# Tuning a minibinder against an IS110 family transposase

The target was a bacterial IS110 family transposase.

Target sequence: MSTKSFGCIQLTYLINNSKDMQDLSTKQHFVGCDVSKDTLDLALYQPKTDYRKFEHVQISNDTEGFKQLLQWLKARKIKKNEVAIAFEHTGAYSIALAEWLHKKKITFNMLHPLDVKNACSRGRNKTDEVDAKFIADYAYTMREKLAPSGPEPKNIKHLRELRNERDLCVRCRASYLCQIKVQTEAQTIARMHKMVDFMTVQIHQIEEEIKKIIAADETIATNYHLLISIPGIGMVNAVNTIVATGNFTRFQTSRQYAKFCSVSPMAVQSGTSVHSGNHVCKKGHNELKATLSEAARSAIIHDPQLRHYYQRKRSQGKSHGCVMNAVKFKLICRMFAVIKRQQPYVNTECYRG

Starting binder: MRPLTDAELEQLIDELVENLDEAGDDEDNQDDALENLQLEVSTKEDAVRLLRIARAAGTPRGRKAYRHFSRWTLRNGLLTAEEVER

Here is the predicted structure of the unmutated complex.
């Protein structure tokens, strides 16, 4: 399209508004939701009620909790078509809620964290209940400028499904390869090799389909090529990142995405880190961590700057895992830099005058 | 290369301060935070603008970002003293 650019954060907001032209002003009830790993804090905004008396409830961040959300609304005689649910677009923890609300045809808006942060001139060090009330108030106040969030774009969903199918084939092939190593019966080995060959063919076909989807969508293709311009980032890592970020619409900053991936911004010894924070990831996060680890290993091989960083930290006594975590964070920063600037990766030796 | 917007620079300032807060007094971790910022601010013009915005904010967080990043740019030869003050 044109060279007009507001950055990834503002572009996402403008696209939603221009495409739908619908807003939240027709809704009678607004619920703010502060999304955490295991819990959701809900605050019901009621325009004719004392602001300080917003109703609040905490529910689990899973399907059982989502059912409790419906019961909570029903108990208050709020119909699904009368309410808008608002929450920050802060990562994987909000994706399940967004998909569930979409499936239930409940209107919601995934707020850009930067927009919410800029609207809040006061500190954000209050309780989760206070944050949920602020989000509810923000959504109500801005209701004429907020559009309903849409479902996952079809091409992103398709890439995610293909990536998942590829991952399954890769795991199955690896399992057969491991079994072949311990087998002695020739017929068993021969059959297992046939399965390995079959999975290899499937993986190649899936990769060709992925390439076709990327090529067919200009914004995905552009971001894909920007990502692979970074030493250490290949097709698998780039696709995983595009899927996880919704083509860079679900995270505004590298720090937000790093938290989603359970990647610390610096090389910290495991004994000094918060233990509960290090194993937040399940299922989909495990695949992201694995591909980031592969990218980091490739980067220290192919990028002298990151290799020297690795060597320096190791000479300081930092463990391999600790240093590789910091390298992953640096790669995430590079990803967001190329996306924000819409320009291929450039070595940061010296600033150009 | 496209210059960063003021909003993007303000966001990077906030993230630097958050990372510096996590680093505490650990100078090696502070350097990591500053190096990570440098990766995202790749032109002299954007670096100068970042410093100007941080100073103009008139807040403790802005002063912290200015102090640490200006020192980093001087120590590593990325900006001159005149450019830091601009």
């Amino acid at each position: 399209m044109s060279t007009k650019s507001f950055g990834c954060i503002q572009l996402t907001y403008l696209i939603n508004n221009s495409k739908d032209m619908q807003d939240l002003s027709t809704k009678q009830h607004f619920v703010g939701c502060d999304v955490s790993k295991d819990t959701l804090d809900l605050a019901l905004y009621q325009p004719k009620t004392d602001y300080r008396k917003f109703e609040h409830v905490q529910i689990s961040n899973d399907t059982e909790g989502f059912k409790q959300l419906l019961q909570w609304l029903k108990a208050r005689k709020i119909k699904k078509n009368e309410v808008a649910i608002a929450f920050e677009h802060t990562g994987a923890y909000s994706i399940a809620l967004a998909e569930w609300l979409h499936k239930k045809k409940i209107t919601f808006n995934m707020l850009h964290p930067l927009d919410v942060k800029n609207a809040c001139s006061r500190g954000r060090n209050k309780t989760d209940e206070v944050d949920a009330k602020f989000i509810a108030d923000y959504a109500y106040t801005m209701r004429e400028k907020l559009a309903p969030s849409g479902p996952e774009p079809k091409n992103i969903k398709h890439l995610r499904e293909l990536r998942n199918e590829r991952d399954l084939c890769v795991r199955c092939r690896a399992s057969y390869l491991c079994q072949i190593k311990v087998q002695t019966e020739a017929q068993t080995i021969a059959r297992m090799h046939k399965m390995v060959d079959f999975m290899t063919v499937q993986i190649h076909q899936i990769e060709e389909e992925i390439k076709k989807i990327i090529a067919a969508d200009e914004t995905i293709a552009t971001n894909y090529h920007l990502l692979i311009s970074i030493p250490g980032i290949g097709m698998v890592n780039a696709v995983n990142t595009i899927v996880a970020t919704g083509n860079f619409t679900r995270f505004q900053t590298s720090r937000q995405y790093a938290k989603f991936c359970s990647v610390s911004p610096m090389a910290v010894q495991s004994g000094t880190s918060v233990h509960s924070g290090n194993h937040v990831c399940k299922k989909g996060h495990n695949e992201l961590k694995a591909t980031l680890s592969e990218a980091a290993r490739s980067a220290i091989i192919h990028d002298p700057q990151l290799r020297h960083y690795y060597q320096r930290k190791r000479s300081q006594g930092k463990s391999h895992g600790c240093v590789m975590n910091a390298v992953k964070f640096k790669l995430i920063c590079r990803m967001f830099a190329v996306i924000k600037r819409q320009q291929p990766y450039v070595n940061t030796e010296c600033y150009r005058g | 290369m496209r210059p960063l917007t003021d909003a993007e620079l303000e966001q990077l300032i906030d993230e630097l301060v958050e990372n510096l807060d996590e680093a505490g007094d650990d100078e090696d971790n502070q350097d990591d935070a500053l190096e990570n910022l440098q990766l995202e601010v790749s032109t002299k013009e954007d670096a100068v603008r970042l410093l100007r915005i941080a100073r103009a904010a008139g807040t403790p967080r802005g002063r912290k970002a200015y102090r640490h990043f200006s020192r980093w740019t001087l120590r590593n030869g990325l900006l001159t003293a005149e450019e830091v003050e601009r």

All structures and effects on binding described here were computed from a model of the interface, and none was measured.

## The N-terminal loop and helix 1

Round 1 made R2->A in the binder's N-terminal loop: likely a poorer binder, by prediction, than the template (the best design so far, here the starting one). The arginine had hydrogen-bonded to the backbone of target K340. Alanine has no side-chain donor and only grazed target R341, so the loop probably lost a tether.

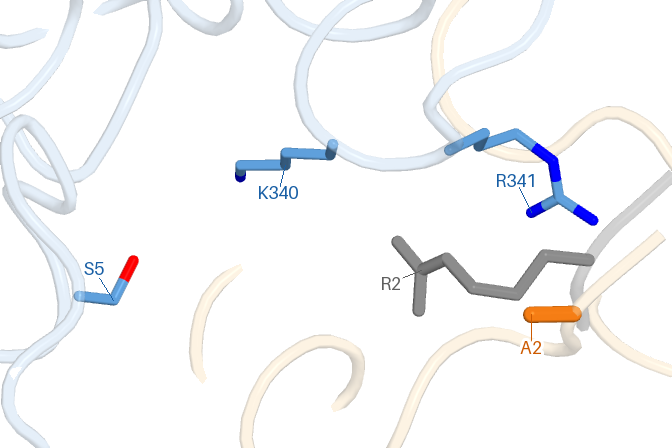
R2->A near target S5, K340 and R341, with the old side chain gray, the new one orange and target residues blue. Throughout, dashed lines are the polar contacts of just the one model drawn; some don't hold up in repeat predictions, and the text doesn't count them.

As a result of E8->K in helix 1, predicted affinity fell in round 2. The glutamate had only brushed target K340, and the lysine found no lasting partner. The binder shifted, gaining salt bridges from its E27 to target R312 and K313 but losing its M1 packing and its N19 hydrogen bond to target R255. Added positive charge may be unwelcome near this basic surface.

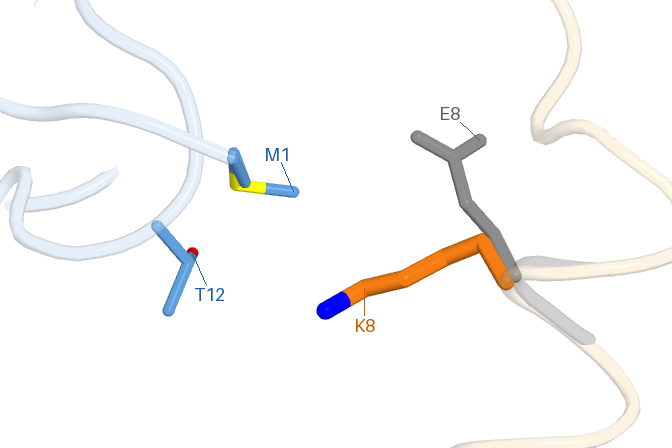
E8->K with target M1 and T12, the old binder overlaid on the new pose.

In round 3, the computed effect of E18->R, also in helix 1, was detrimental. The glutamate had formed salt bridges with target K117 and R255, whereas arginine held no stable contact. The pose moved, and binder N19 and E22 also lost their bonds to R255, suggesting that this patch needs an acidic partner.

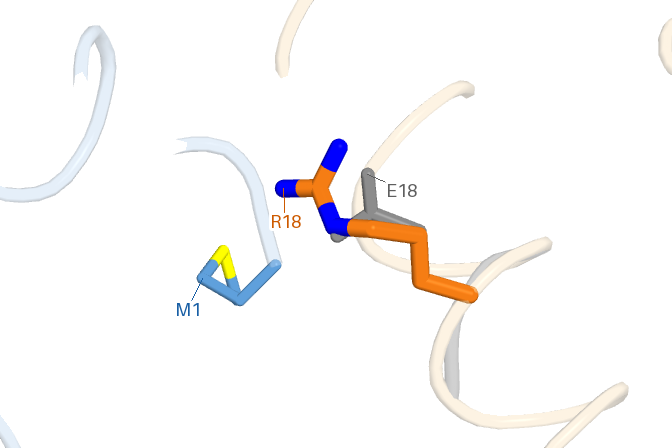
E18->R with target M1, the old binder overlaid on the new pose.

## Helix 2 and the N-terminal loop

Round 4 put N36->D in helix 2, giving a much poorer predicted binder than the template. Asparagine had hydrogen-bonded to the target's P265 backbone and K330 while resting against F329 and C333. With aspartate, the binder could not be placed reliably. Aspartate is similar in size but cannot donate a hydrogen bond, and its charge may be costly beside those nonpolar residues.

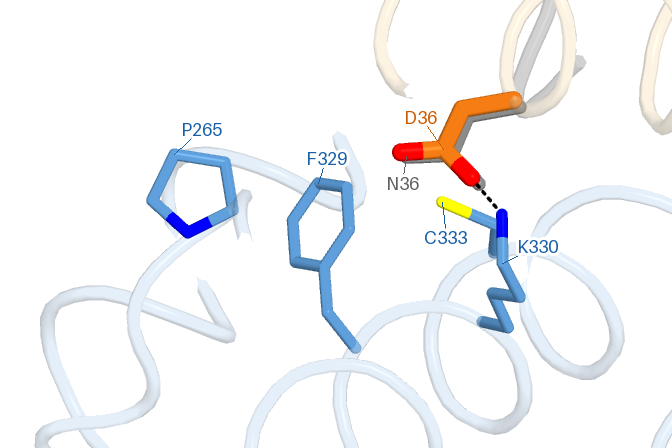
N36->D among target P265, F329, K330 and C333.

With R2->T in round 5, a great deal of predicted affinity was lost. The modelled complex became too uncertain to assign new contacts. Like alanine, threonine presumably lacks the reach to replace arginine's bond to the target K340 backbone, though that does not explain why it fared so much worse.

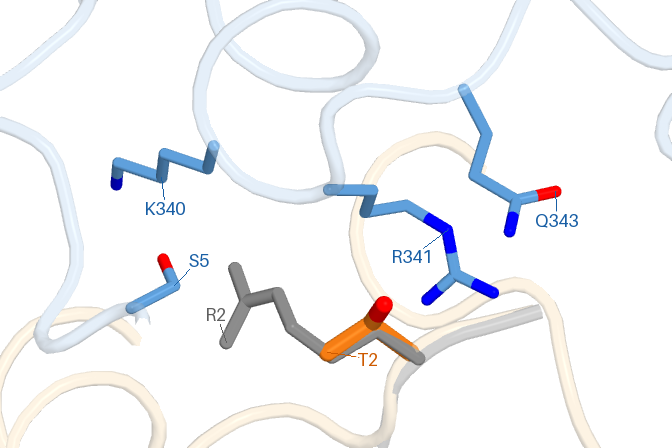
R2->T overlaid on the earlier pose, with target S5, K340, R341 and Q343.

The modelled effect of Q38->L in helix 2, round 6, was favorable. Glutamine had hydrogen-bonded to the backbone of target T348 and leaned on target Y351. Leucine gave up the bond but kept the packing, and binder N19 gained contact with target P265. A nonpolar side chain probably suits the tyrosine ring better. This design became the template.

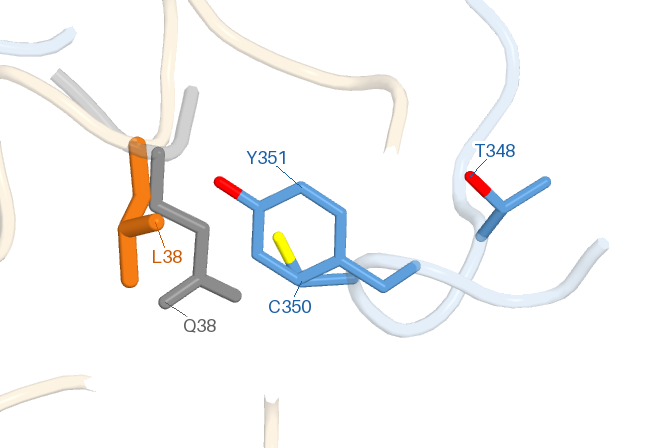
Q38->L beside target T348, C350 and Y351.

Round 7 tried M1->H at the binder's N-terminus: expected to bind less well than the new template. Methionine had lain against target R341 and Q343, which histidine only skimmed, and binder R2 and L4 lost contacts with R341 too. The flexible methionine may seat this loop better than a rigid ring can.

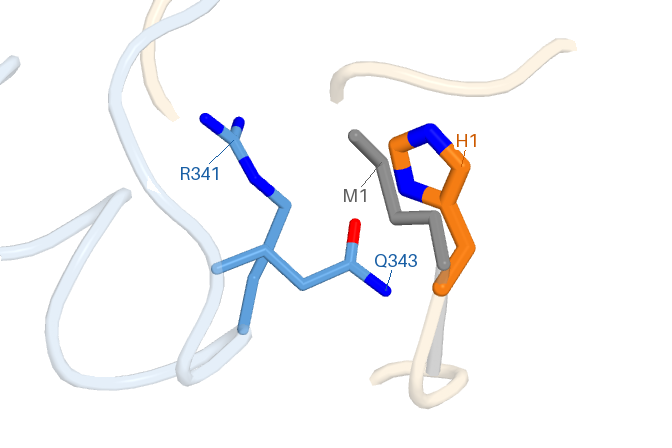
M1->H beside target R341 and Q343.

Following E35->Y in helix 2, predicted affinity dropped sharply in round 8. The glutamate had bridged target R312 and K330, and the variant gave no trustworthy binding mode. A bulky, neutral tyrosine cannot form those salt bridges, which is the likely cause.

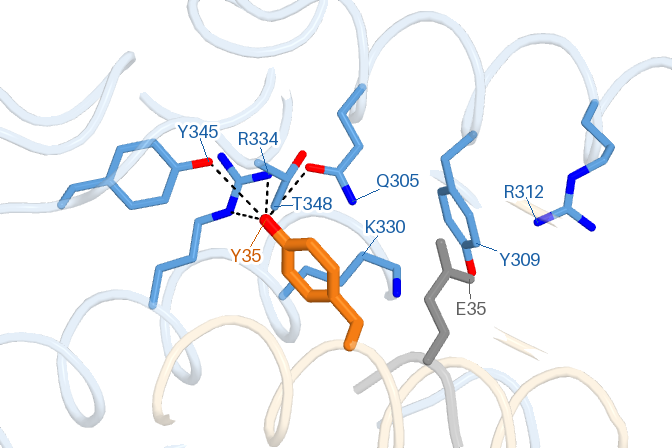
E35->Y with nearby target residues, including Y309, R312, K330 and R334.

## Helices 1 and 4

In round 9, the predicted effect of E15->D in helix 1 was favorable, and the change was carried forward. Both acids hydrogen-bonded to target T253 and packed against T253 and R255, so local contacts do not explain the gain. The pose shifted, bringing binder E22 against target P265 and binder D26 into a salt bridge with target K318, while binder R2 and L4 lost contacts. The shorter side chain may have allowed a better overall fit.

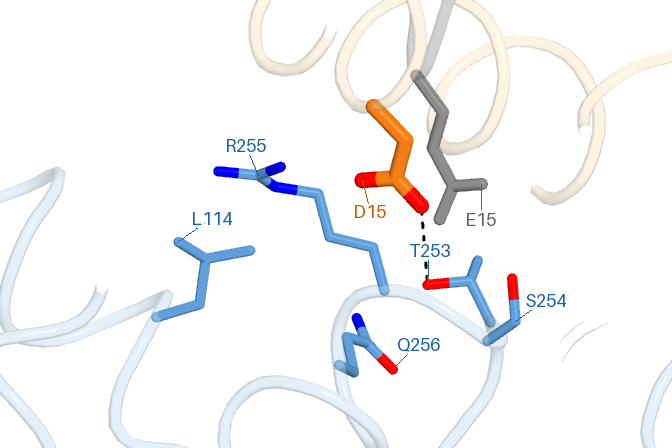
E15->D near target L114, T253, S254, R255 and Q256.

Round 10 placed N76->E in helix 4: likely a poorer binder than the template, as modelled. Neither residue kept in touch with the target. Elsewhere, binder D28 let go of target Q316, and the binder's L39 backbone lost its hydrogen bond to target R341. The contacts at position 76 offer no explanation.

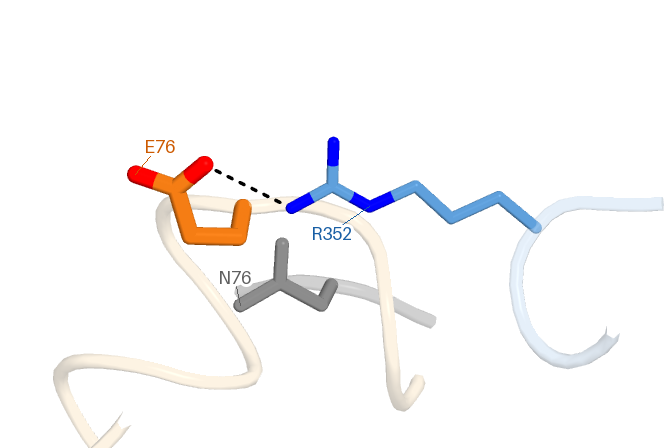
N76->E with target R352.

As a result of D15->T, predicted affinity was gained in round 11, and this variant became the template. Threonine dropped aspartate's contacts with target T253 but stayed against R255. Binder R2 and L4 regained their hold around target K340 and R341, although binder D26 and D28 lost salt bridges to target K318 and R312, respectively. Apparently position 15 needed neither a charge nor the T253 bond.

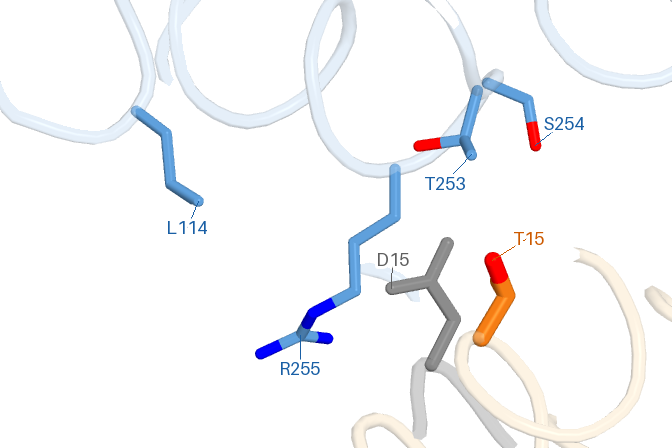
D15->T near target L114, T253, S254 and R255.

## Helices 1 and 2 along target R255, M266 and K330

The computed effect of N29->I in helix 2, round 12, was strongly detrimental. Asparagine had rested on target M266, whereas isoleucine sat against A267. Binder N19 and E22 also lost their packing around target P265 and M266. A side chain branched close to the backbone may fit poorly here and disturb the neighboring helix's contacts.

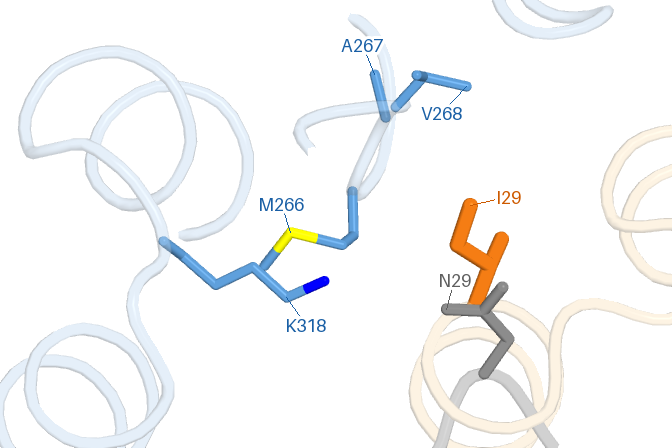
N29->I beside target M266, A267, V268 and K318.

Round 13 made L39->K in helix 2, predicted to bind far less well than the template. Leucine had nestled against target K330 and C333. Lysine instead hydrogen-bonded to target Q305, Y345 and the T348 backbone, but lay close to the positive R334, and binder E40 lost its salt bridge to target K340. Repulsion and lost nonpolar packing probably outweighed the new bonds.

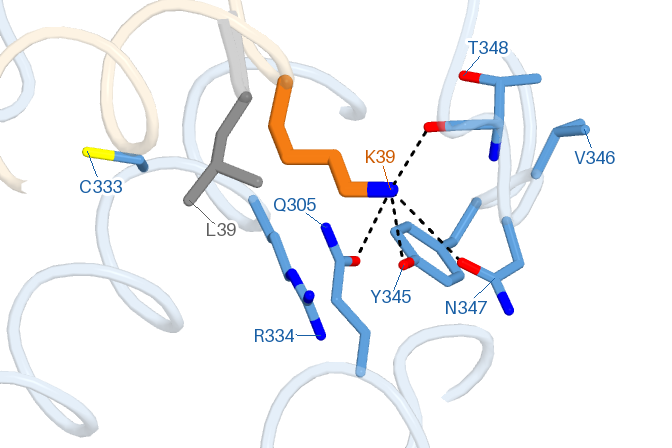
L39->K among target residues including Q305, C333, R334, Y345 and T348.

With T15->S in round 14, predicted affinity was neither gained nor lost to any clear degree, so threonine stayed. Serine lay against target R255 just as threonine had, suggesting that the extra methyl group matters little. Binder Q11 regained packing with target T253, while binder E22 and E40 lost some contacts.

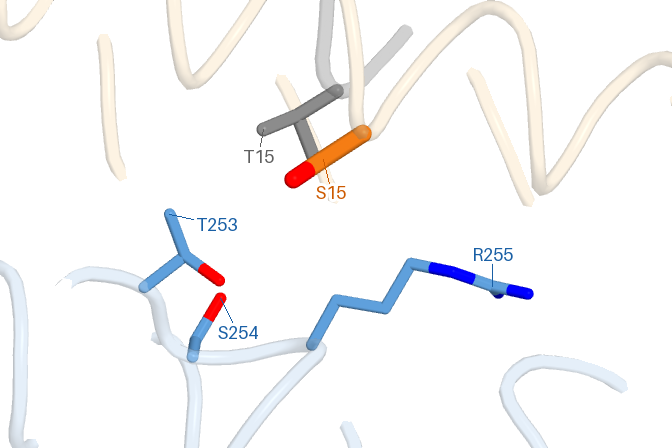
T15->S beside target T253, S254 and R255.

In round 15, the modelled effect of A23->G in helix 1 was severely detrimental. Alanine had touched target M266, and glycine made no lasting contact. The binder shifted, losing contacts made by its M1, R2 and T15. Removing the methyl group probably cost both packing and helix stability, since glycine makes a backbone more flexible.

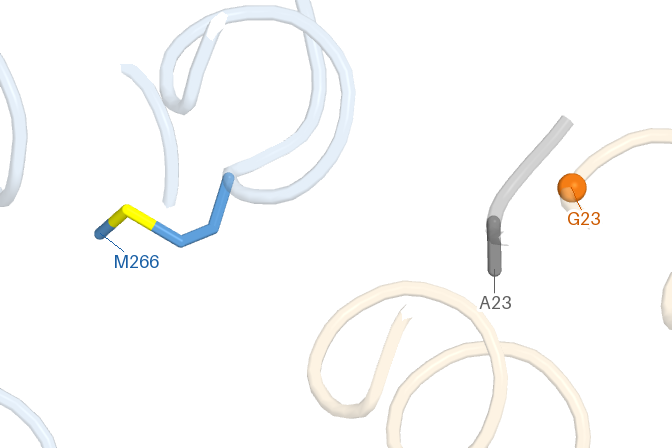
A23->G beside target M266.

Round 16 tried N29->Q in helix 2: predicted to be about on par with the template, which kept its asparagine. Glutamine preserved the packing against target M266 that isoleucine had lost. This position seems to tolerate a longer amide as long as that contact survives.

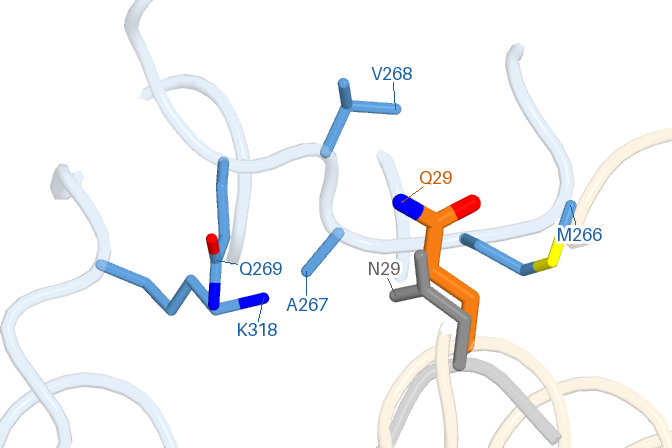
N29->Q near target M266, A267, V268, Q269 and K318.

## The whole interface

The best design carried Q38->L and E15->T, the latter reached by way of aspartate. It was predicted to bind far better than the starting design, with a confidently modelled interface.

Best binder: MRPLTDAELEQLIDTLVENLDEAGDDEDNQDDALENLLLEVSTKEDAVRLLRIARAAGTPRGRKAYRHFSRWTLRNGLLTAEEVER

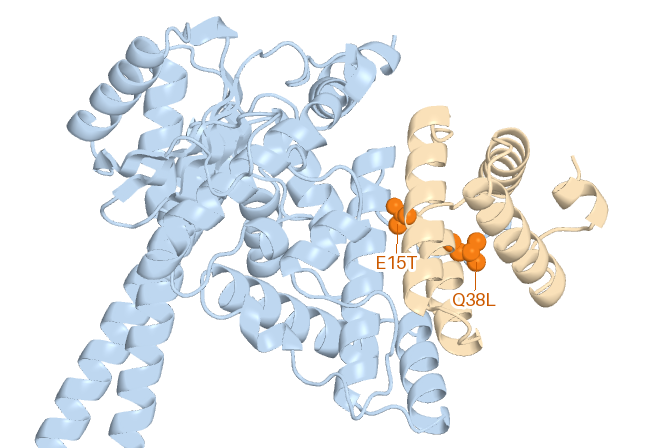
The whole final complex, with the target pale blue, the binder pale orange and side chains that differ from the start as orange spheres.

The predictions favor a binder that meets this target's basic residues with acids. Binder E18 and E22 paired with target R255, E35 with R312 and K330, D28 and D32 with K313, E40 with K340, and D46 with R341. Of these, only E18 and E35 were changed, so the case for the rest comes from modelled contacts alone.

Between the charges, the predictions favor close packing. On the binder, that means alanine at 23 and asparagine or glutamine at 29 against target M266, a neutral asparagine at 36 to bond with the target P265 backbone, and leucines at 38 and 39 against target Y351 and C333, respectively. Binder position 15 did best with a small, uncharged threonine or serine, and the N-terminal loop with the long side chains of M1 and R2.

The changes to avoid, by these predictions, are positive charge at binder positions 8, 18 or 39, tyrosine at 35, glycine at 23, isoleucine at 29, histidine at 1 and a short side chain at 2. Extra acid is no general remedy either: even against this basic surface, it lowered predicted binding at both 36 and 76.